# Swapping side chains in an antibody Fv against a Bacteroidota HMA domain-containing protein

The surface in question is a set of strands and neighbouring loops on an HMA domain-containing protein from Bacteroidota. The strands mix isoleucines and valines with polar and charged side chains, and the loops are rich in acidic residues.

Target sequence: MTPIIEIFQTNVDSESIAQTILTEINNLFPELVVNFDLEDCDRILRLVTPSYDFVPKVSAILVDSGYQCEVLPDDISY

Starting Fv: VH: QVQLQESGPGLVKPSETLSLTCSISGVSISDLDWSWIRQSPGKGLEWIGYIFSGGSAFYNPSLKSRLTISVDTSKNQFSLKITSVTAADTAVYYCASDPLSTRKMTEYWGQGTPVTVSS VL: EIVLTQSPATLSVSPGGRASLSCRASQSIKRFLSWYQQKPGQAPRLVIYGASNRATDISPRFSGSRSGTDFNLTISRMQSGDFAVYFCQQSFSLPYTFGQGTKLEIK

Structure prediction before any mutation:
């Protein structure tokens, strides 16, 4: 099965907060690959996952920590 | 600074195993995620696979049954094996930092190493 | 898998001129398209990421844009170091895929 990429918009704006979140996700779900792009206007979190089942679990980690995390809509341009 | 260097035999016989190593200096292999990419006149640039420093690997489905990518943290190296090679595997092979793991303003690439599959 | 179609295959431009290179995706990849420059004997070098963001140390003469699934790279005031092969690459869906390249050569 080809892995799935899911892309979230977030309001994470600090490298230290981003690293804390990435560490938590990697500790709970070591099979996932996660990265932030904080220079993107949407503060992108990119998730590589073997299953869509992990999508709500990852978003819940951010939401439970007080951050927004929603699937990036397709029609954002430039 | 950060340097990546591919190494391995430049000539491999058909049906044998292509084996390459990427040696990394200037950064810990644990700090980033890594990819293998190859380039051939017939297929251009082709992403082969990706390895996360935690041990998860993702492979291009077109090659997945023949691929192994692994990490040796103690040597700060990661490797590529492709079994049962044919002439279609003739290419320049690059190791690189994976775009998912770095801020996209900077990527690190090796020089590339040519591999020919020929009798 | 997502196919990226680049055009033209070869583009001839005089030094000081302006180049416009096209990349079209077979389906939506949102803005997750990169442009790479490759000179003979060298690895590809990232020029543009996220459709329009310049990579580190890339001249403002390089500009990227997106309209739907159509992406463009524009290079103004062409200098000798800009003549190379350019590839687009999508990072929206695995496997990552590259376009076949546009060779930008001196006229």
């Amino acid at each position: 099965m080809t892995p799935i990429i899911e892309i979230f918009q977030t309001n994470v704006d600090s490298e230290s907060i981003a690293q804390t979140i990435l560490t938590e996700i990697n500790n709970l779900f070591p099979e996932l690959v996660v990265n932030f792009d904080l220079e993107d206007c949407d503060r992108i979190l990119r998730l590589v996952t073997p299953s869509y089942d992990f999508v709500p679990k990852v978003s819940a980690i951010l939401v439970d920590s007080g951050y927004q995390c929603e699937v990036l809509p397709d029609d954002i341009s430039y | 600074q950060v340097q990546l260097q591919e190494s391995g035999p430049g000539l491999v016989k058909p049906s044998e195993t292509l084996s390459l190593t990427c040696s990394i200096s200037g950064v810990s292999i644990s700090d980033l995620d890594w990819s293998w990419i190859r380039q051939s006149p017939g297929k251009g640039l082709e992403w082969i696979g990706y390895i996360f420093s935690g041990g998860s690997a993702f492979y291009n489905p077109s090659l997945k049954s023949r691929l192994t990518i692994s990490v040796d943290t103690s040597k700060n190296q990661f490797s590529l094996k492709i079994t049962s090679v044919t002439a279609a595997d003739t290419a320049v092979y690059y190791c690189a930092s994976d775009p998912l793991s770095t801020r996209k303003m900077t990527e690190y690439w090796g020089q590339g190493t040519p591999v020919t599959v020929s009798s | 898998e997502i196919v990226l179609t680049q055009s033209p295959a070869t583009l001839s431009v005089s030094p000081g001129g302006r180049a416009s290179l096209s990349c079209r995706a077979s389906q939506s990849i949102k803005r997750f398209l990169s442009w790479y420059q490759q000179k003979p004997g060298q690895a590809p070098r990232l020029v543009i990421y996220g459709a329009s963001n310049r990579a580190t140390d890339i001249s403002p003469r390089f500009s990227g844009s997106r309209s739907g699934t159509d992406f463009n790279l524009t290079i103004s005031r062409m200098q000798s170091g800009d003549f190379a092969v350019y590839f687009c690459q999508q990072s929206f869906s695995l496997p990552y895929t590259f376009g076949q390249g546009t060779k930008l050569e001196i006229k």

Every structure and outcome here comes from computation, and none from measurement. HC and LC mark the binder's heavy and light chains, each numbered sequentially rather than by an antibody scheme. Each round makes its swaps in the baseline, the best design so far, and is judged against it.

## Round 1: HC Phe52 to Leu and HC Phe58 to Leu

Both CDR-H2 rings become smaller aliphatic side chains. The starting Fv has no reliable placement on the target, so their original contacts are unknown.

The variant is predicted to bind more loosely than the baseline. It has no reliable placement either, so contacts cannot explain the loss or assign it to one swap. Both phenylalanines stay.

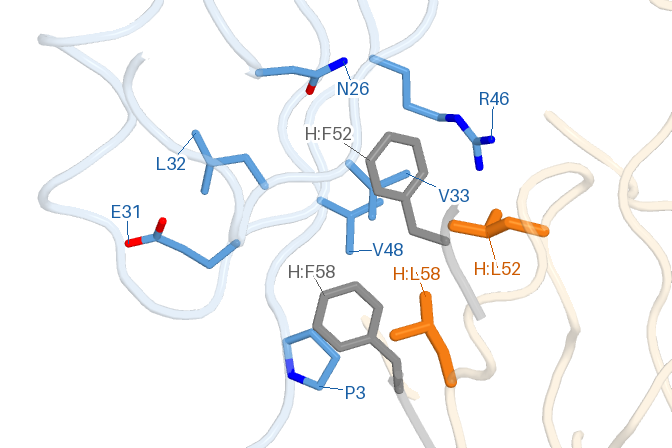
HC Phe52 to Leu and HC Phe58 to Leu, with old side chains gray, new ones orange, and target residues including Pro3, Val33 and Val48 blue. Only one of the repeated predictions is pictured each time, with dashes for its possible hydrogen bonds; the discussion ignores those that don't recur across predictions.

## Round 2: LC Arg31 to Pro

This CDR-L1 arginine, whose partners are unknown, becomes a rigid, uncharged proline.

Set against the baseline, the variant is modelled to bind more weakly, and Arg31 stays. The pose remains uncertain, though losing a positive charge against an acidic target, or constraining the loop, could plausibly hurt.

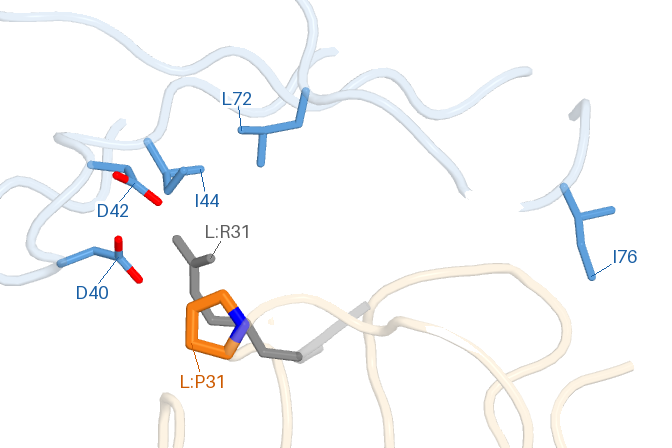
LC Arg31 to Pro, with target Asp40, Asp42, Ile44 and Leu72.

## Round 3: LC Lys30 to Gly

Next door in CDR-L1, a lysine with no assignable contacts loses its whole side chain.

The prediction is that the Gly30 variant binds worse, so the lysine stays. With no trustworthy pose, lost charge and a floppier loop are only guesses at the cause.

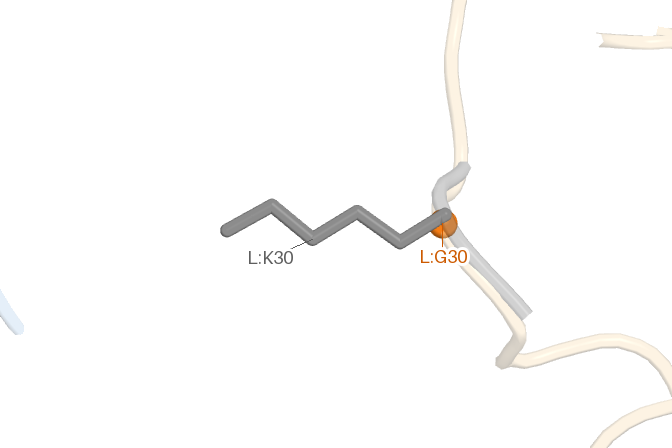
LC Lys30 to Gly, with the old binder laid onto the new pose and no target residue close enough to draw.

## Round 4: HC Ser101 to Asp

A small CDR-H3 hydroxyl, again without known partners, gives way to a carboxylate.

In terms of predicted binding, the swap leaves the Fv about on par with the baseline. It still finds no definite placement, and the serine is retained.

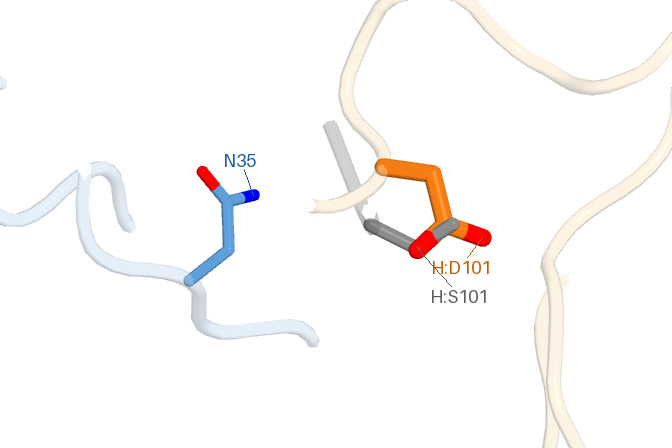
HC Ser101 to Asp, with target Asn35.

## Round 5: LC Tyr96 to Arg

An aromatic CDR-L3 residue of unknown contacts becomes flexible and positively charged.

The swap is expected to disfavor complex formation and is dropped. No dependable pose explains why, but adding positive charge just anywhere seems not to be enough.

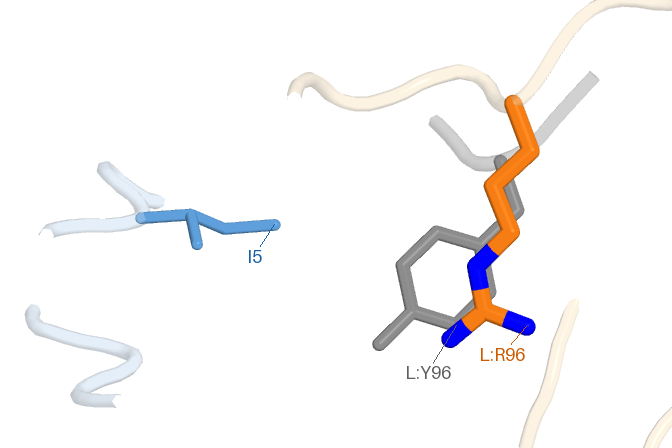
LC Tyr96 to Arg, with target Ile5.

## Round 6: HC Met105 to Arg and LC Asn53 to Arg

Arginines replace neutral residues in CDR-H3 and CDR-L2, neither of which has known contacts.

This binder is predicted to be tighter and becomes the baseline. It also has a credible pose: LC Arg53 forms salt bridges with target Asp37, Glu39 and Asp40, while HC Arg105 only grazes Asp37. Matching that acidic cluster probably anchors the Fv. The contacts point toward LC Arg53, but neither swap is tested alone, so the credit belongs to the pair.

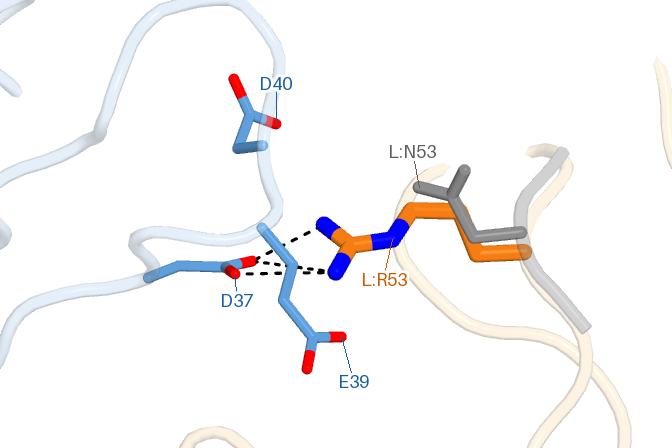
LC Asn53 to Arg, with target Asp37, Glu39 and Asp40.

## Round 7: HC Arg103 to Tyr

In the new baseline, this CDR-H3 arginine lies against target Glu15 and forms a salt bridge with it.

Compared with that baseline, the tyrosine variant is computed to bind more weakly and is set aside. The ring rests on target Phe36. Elsewhere, LC Arg53 gains packing against target Asp40, and LC Tyr96 a hydrogen bond to target Arg46. Apparently these do not repay the lost charge pair.

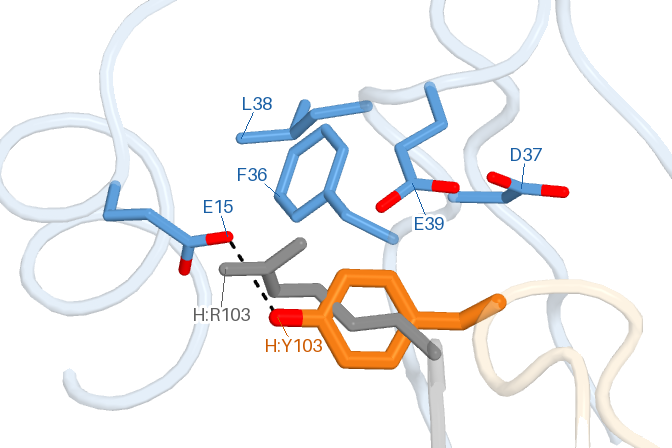
HC Arg103 to Tyr, with target residues including Glu15 and Phe36.

## Round 8: HC Asp33 to Ser and HC Phe52 to Val

HC Asp33 in CDR-H1 just brushes target Val33, while HC Phe52 covers target Val33 and Val48. Both side chains shrink.

The variant probably binds worse, going by the prediction, and is discarded. Its placement becomes uncertain. Valine may be too short to cover that hydrophobic patch, although the serine could also contribute.

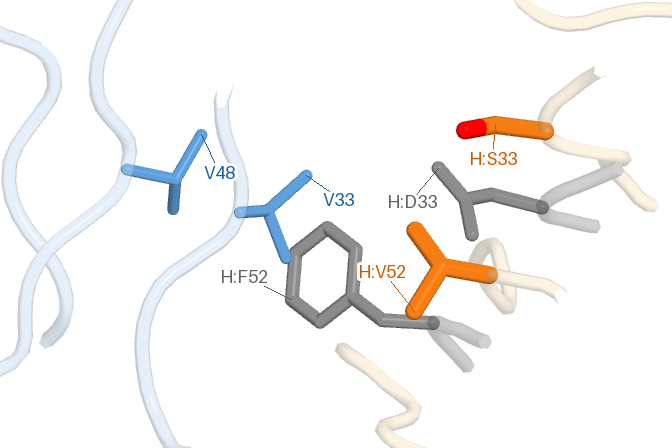
HC Asp33 to Ser and HC Phe52 to Val, with target Val33 and Val48.

## Round 9: HC Phe52 to Tyr and LC Ser28 to Asn

The ring over target Val33 and Val48 gains a hydroxyl. Meanwhile, the CDR-L1 serine that hydrogen-bonds to target Asp74 becomes a larger amide.

For modelled binding, the pair is inferior to the baseline, and neither swap is kept. No clear pose survives. The hydroxyl may sit badly beside the valines, or asparagine may miss the serine's hydrogen bond; this round cannot separate the two.

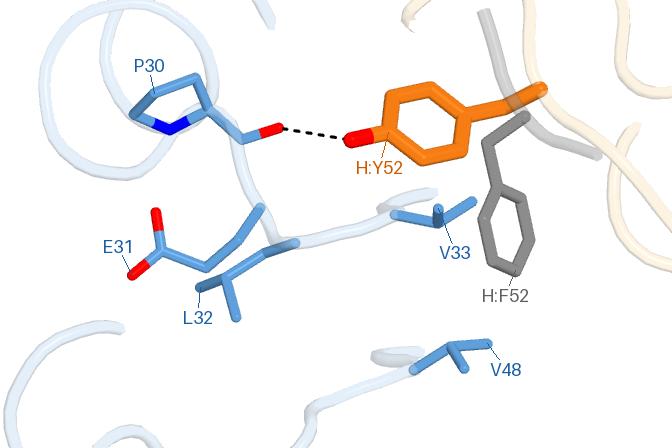
HC Phe52 to Tyr, with target residues including Val33 and Val48.

## Round 10: LC Phe32 to Trp and LC Phe92 to Met

LC Phe32 in CDR-L1 sits against target Ile7 and Leu72, and LC Phe92 in CDR-L3 also leans on Ile7.

Together the swaps are predicted to favor complex formation, and both enter the baseline. Trp32 keeps the old partners and also reaches target Ile44, while Met92 stays on Ile7. LC Lys30 stops packing against target Leu72. The larger indole plausibly covers this hydrophobic patch more fully, with flexible methionine adapting beside it, but their separate effects are unknown.

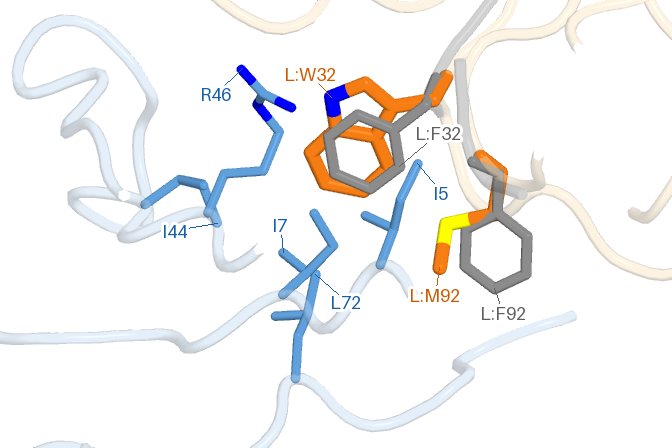
LC Phe32 to Trp and LC Phe92 to Met, with target residues including Ile7, Ile44 and Leu72.

## Round 11: LC Lys30 to Met

The lysine hydrogen-bonds to the backbone of target Leu72 and lies along target Asp74. Methionine offers a similar shape without the amine.

The computed result is a far looser binder, so Lys30 stays. The variant has no reliable pose. Methionine cannot donate that hydrogen bond or complement the acidic loop, which suggests the charged tip matters and fits the earlier glycine result.

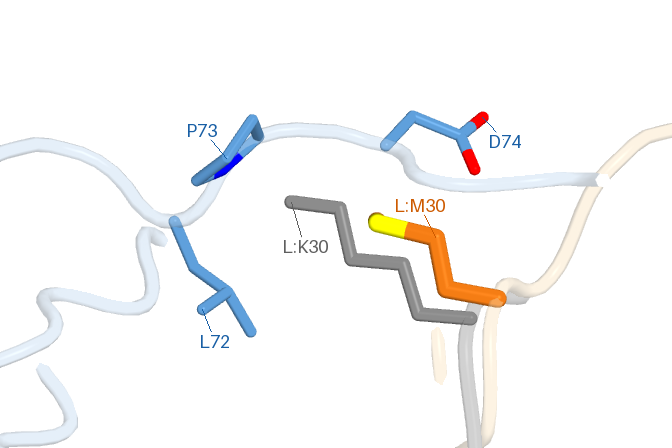
LC Lys30 to Met, with the variant laid onto the earlier design's pose beside target Leu72, Pro73 and Asp74.

## Round 12: HC Leu100 to Glu

This CDR-H3 leucine rests against target Arg46, and the swap makes it acidic.

Versus the baseline, the variant is predicted to bind tighter, and Glu100 is carried forward. It still lies against Arg46. LC Tyr96 gains a hydrogen bond to that same arginine, and HC Phe58 loses contact with target Thr2. A negative charge probably suits this positive spot better than leucine does, though no salt bridge is modelled.

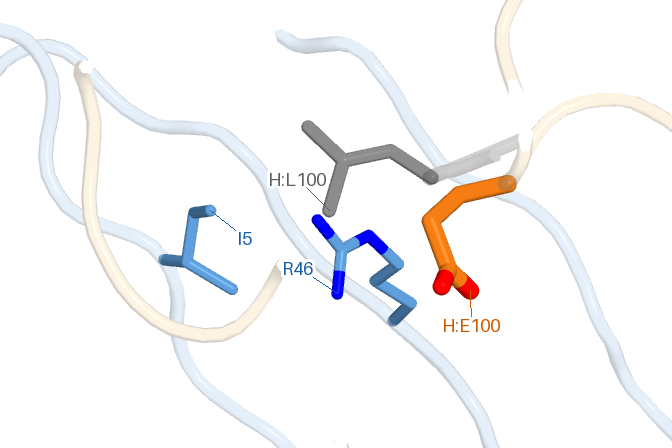
HC Leu100 to Glu, with target Ile5 and Arg46.

## Round 13: LC Tyr49 to Asn

This framework tyrosine has no consistent contact with the target. Asparagine is smaller and polar.

The Asn49 variant is expected to bind better and becomes the baseline. The asparagine makes no lasting contact either, but others shift. HC Lys104 now hydrogen-bonds to target Asn35 and lies against Asp37, and HC Phe58 regains target Thr2. The salt bridges from HC Arg103 to target Glu15 and from LC Arg53 to target Asp40 disappear. The benefit looks indirect, perhaps because removing the ring lets CDR-H3 settle differently.

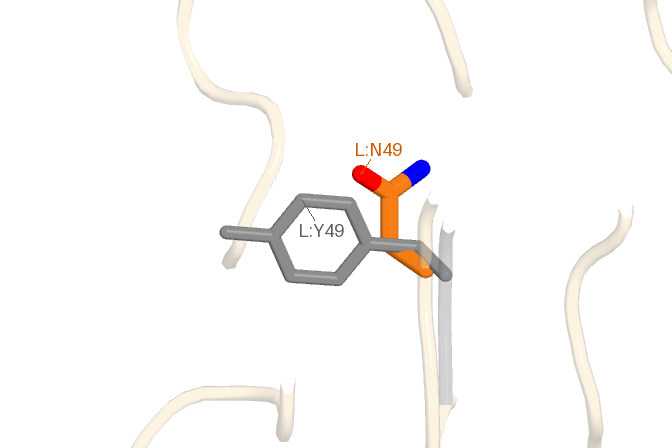
LC Tyr49 to Asn, with no target residue near enough to draw.

## Round 14: HC Glu100 to Trp

The glutamate lies against target Arg46, and its backbone now hydrogen-bonds to target Asn35. Tryptophan trades charge for bulk.

In predicted binding, the swap leaves the Fv inferior to the baseline, so Glu100 remains. The indole touches target Ile7, Asn35, Ile44 and Arg46. HC Asp33 gains a hydrogen bond to target Asn35, and LC Arg66 a salt bridge to target Asp75. However, HC Lys104 loses target Asn35 and Asp37, and HC Phe58 loses target Thr2. As with leucine, hydrophobic packing seems worth less here than an acid near Arg46.

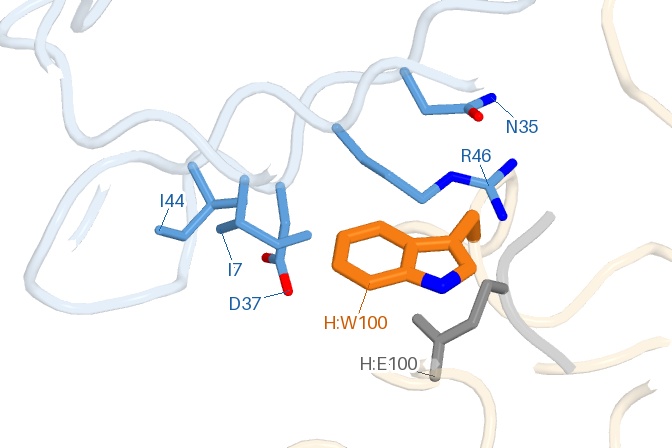
HC Glu100 to Trp, with target Ile7, Asn35, Asp37, Ile44 and Arg46.

## Round 15: LC Lys30 to Arg

The lysine still bonds to the backbone of target Leu72 and flanks Asp74. Arginine keeps the charge on a broader head group.

The swap is predicted to strongly disfavor complex formation and is dropped. Yet Arg30 hydrogen-bonds to the backbones of target Leu72 and Pro73, touches Leu72, Asp74 and Asp75, and forms a salt bridge with Asp74. HC Phe58 trades target Thr2 for Val33 and Val48, and HC Arg105 gains packing against target Glu39. LC Ser28 loses its bond to target Asp74, and LC Met92 comes off target Ile7. Arginine may disturb its neighbours' fit, but the contacts do not explain so large a loss.

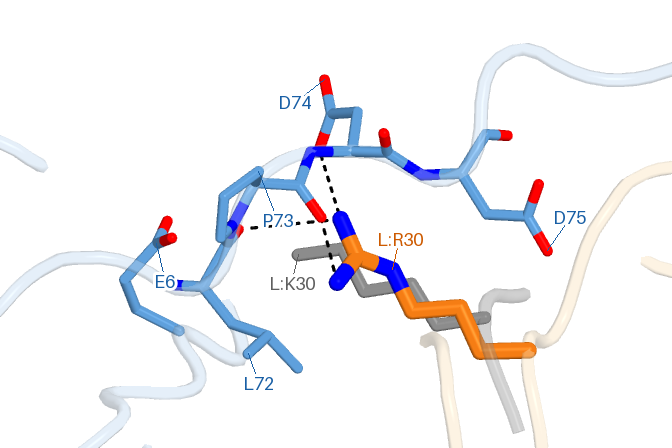
LC Lys30 to Arg, with target Leu72, Pro73, Asp74 and Asp75.

## Round 16: HC Ser56 to Leu

A CDR-H2 serine with no persistent target contact becomes larger and hydrophobic.

The modelled binder is about on par with the baseline, which keeps its serine. Leucine only skims target Glu31 and Val33, presumably burying too little to matter.

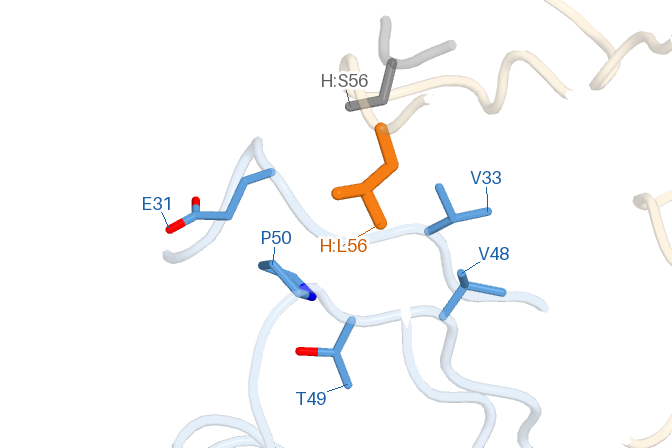
HC Ser56 to Leu, with target residues including Glu31 and Val33.

## Round 17: HC Glu100 to Trp and LC Lys30 to Arg

These swaps together replace the glutamate at target Asn35 and Arg46 and the lysine at target Leu72 and Asp74.

Against the baseline, the combination is predicted to bind more weakly, though the drop is smaller than with Arg30 alone. Neither swap is kept. Trp100 repeats its round 14 contacts, with the same gains and losses elsewhere, while Arg30 holds only the bond to the Leu72 backbone. The tryptophan seems to dictate the arrangement, which may be why the penalties do not add.

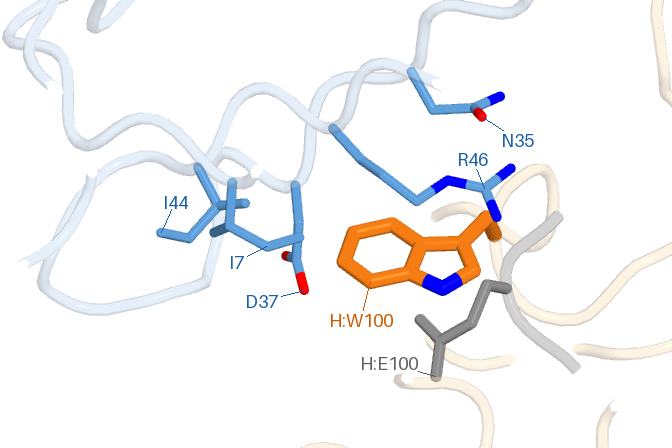
HC Glu100 to Trp, with target Ile7, Asn35, Asp37, Ile44 and Arg46.

## Round 18: HC Asp33 to Gln and LC Lys30 to Arg

HC Asp33, in glancing contact with target Val33, becomes longer and neutral. Arginine again replaces the lysine beside target Leu72 and Asp74.

This variant is expected to bind far worse and is discarded. It cannot be placed reliably. Arg30 alone gives a similarly large drop, so the glutamine's part is unclear.

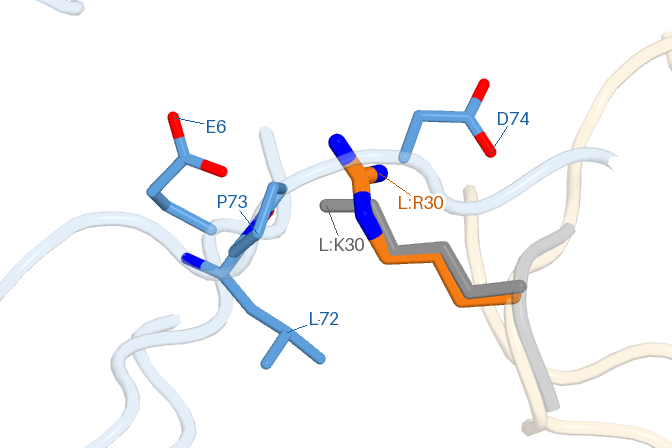
LC Lys30 to Arg, with the variant laid onto the earlier design's pose beside target Glu6, Leu72, Pro73 and Asp74.

## The resulting design

The best design overall is the baseline from round 13. It carries HC Leu100 to Glu, HC Met105 to Arg, LC Phe32 to Trp, LC Tyr49 to Asn, LC Asn53 to Arg and LC Phe92 to Met. It is predicted to bind far better than the start, with a confidently modelled interface.

Final Fv: VH: QVQLQESGPGLVKPSETLSLTCSISGVSISDLDWSWIRQSPGKGLEWIGYIFSGGSAFYNPSLKSRLTISVDTSKNQFSLKITSVTAADTAVYYCASDPESTRKRTEYWGQGTPVTVSS VL: EIVLTQSPATLSVSPGGRASLSCRASQSIKRWLSWYQQKPGQAPRLVINGASRRATDISPRFSGSRSGTDFNLTISRMQSGDFAVYFCQQSMSLPYTFGQGTKLEIK

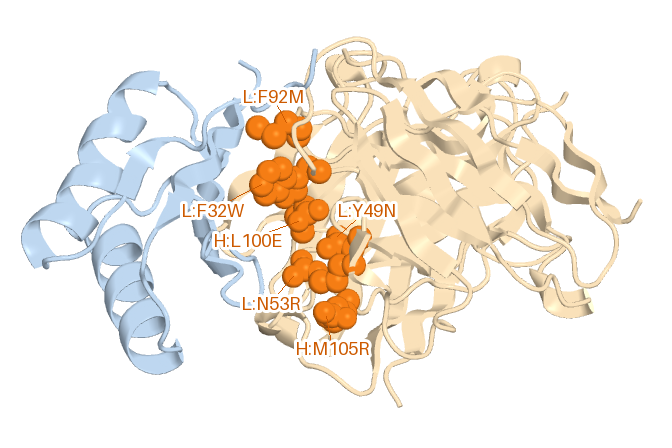
The whole final complex, with the target pale blue, the binder pale orange, and side chains that differ from the start as orange spheres.

## What this target wants from a binder

The predictions favor positive side chains around the target's acidic cluster. LC Arg53 pairs with target Asp37 and Glu39, LC Arg31 with Asp40 and Asp42, and HC Arg105 with Glu39, while HC Lys104 reaches Asn35 and Asp37. Around target Arg46, they favor an acid at HC 100, alongside hydrogen bonds from LC Tyr96 and the backbone of LC Ser91.

They also favor hydrophobic cover. LC Trp32 spans target Ile7, Ile44 and Leu72, with LC Met92 sharing Ile7. LC Leu94 covers target Pro3 and Ile5, HC Phe58 covers Thr2 and Pro3, and HC Phe52 covers Val33. Every variant replacing HC Phe52 fares worse, though always with a second swap present.

At the target's Leu72 to Asp74 loop, the preference is specifically for lysine at LC 30, with LC Ser28 bonding nearby. Glycine, methionine and even arginine at LC 30 all weaken predicted binding. Other swaps to avoid are proline at LC 31, arginine at LC 96, tryptophan at HC 100 and, on the baseline tested, tyrosine at HC 103. Extra contacts alone are a poor guide: HC Trp100 touches more of the target and lowers predicted binding, while LC Asn49 improves it with no steady contact of its own.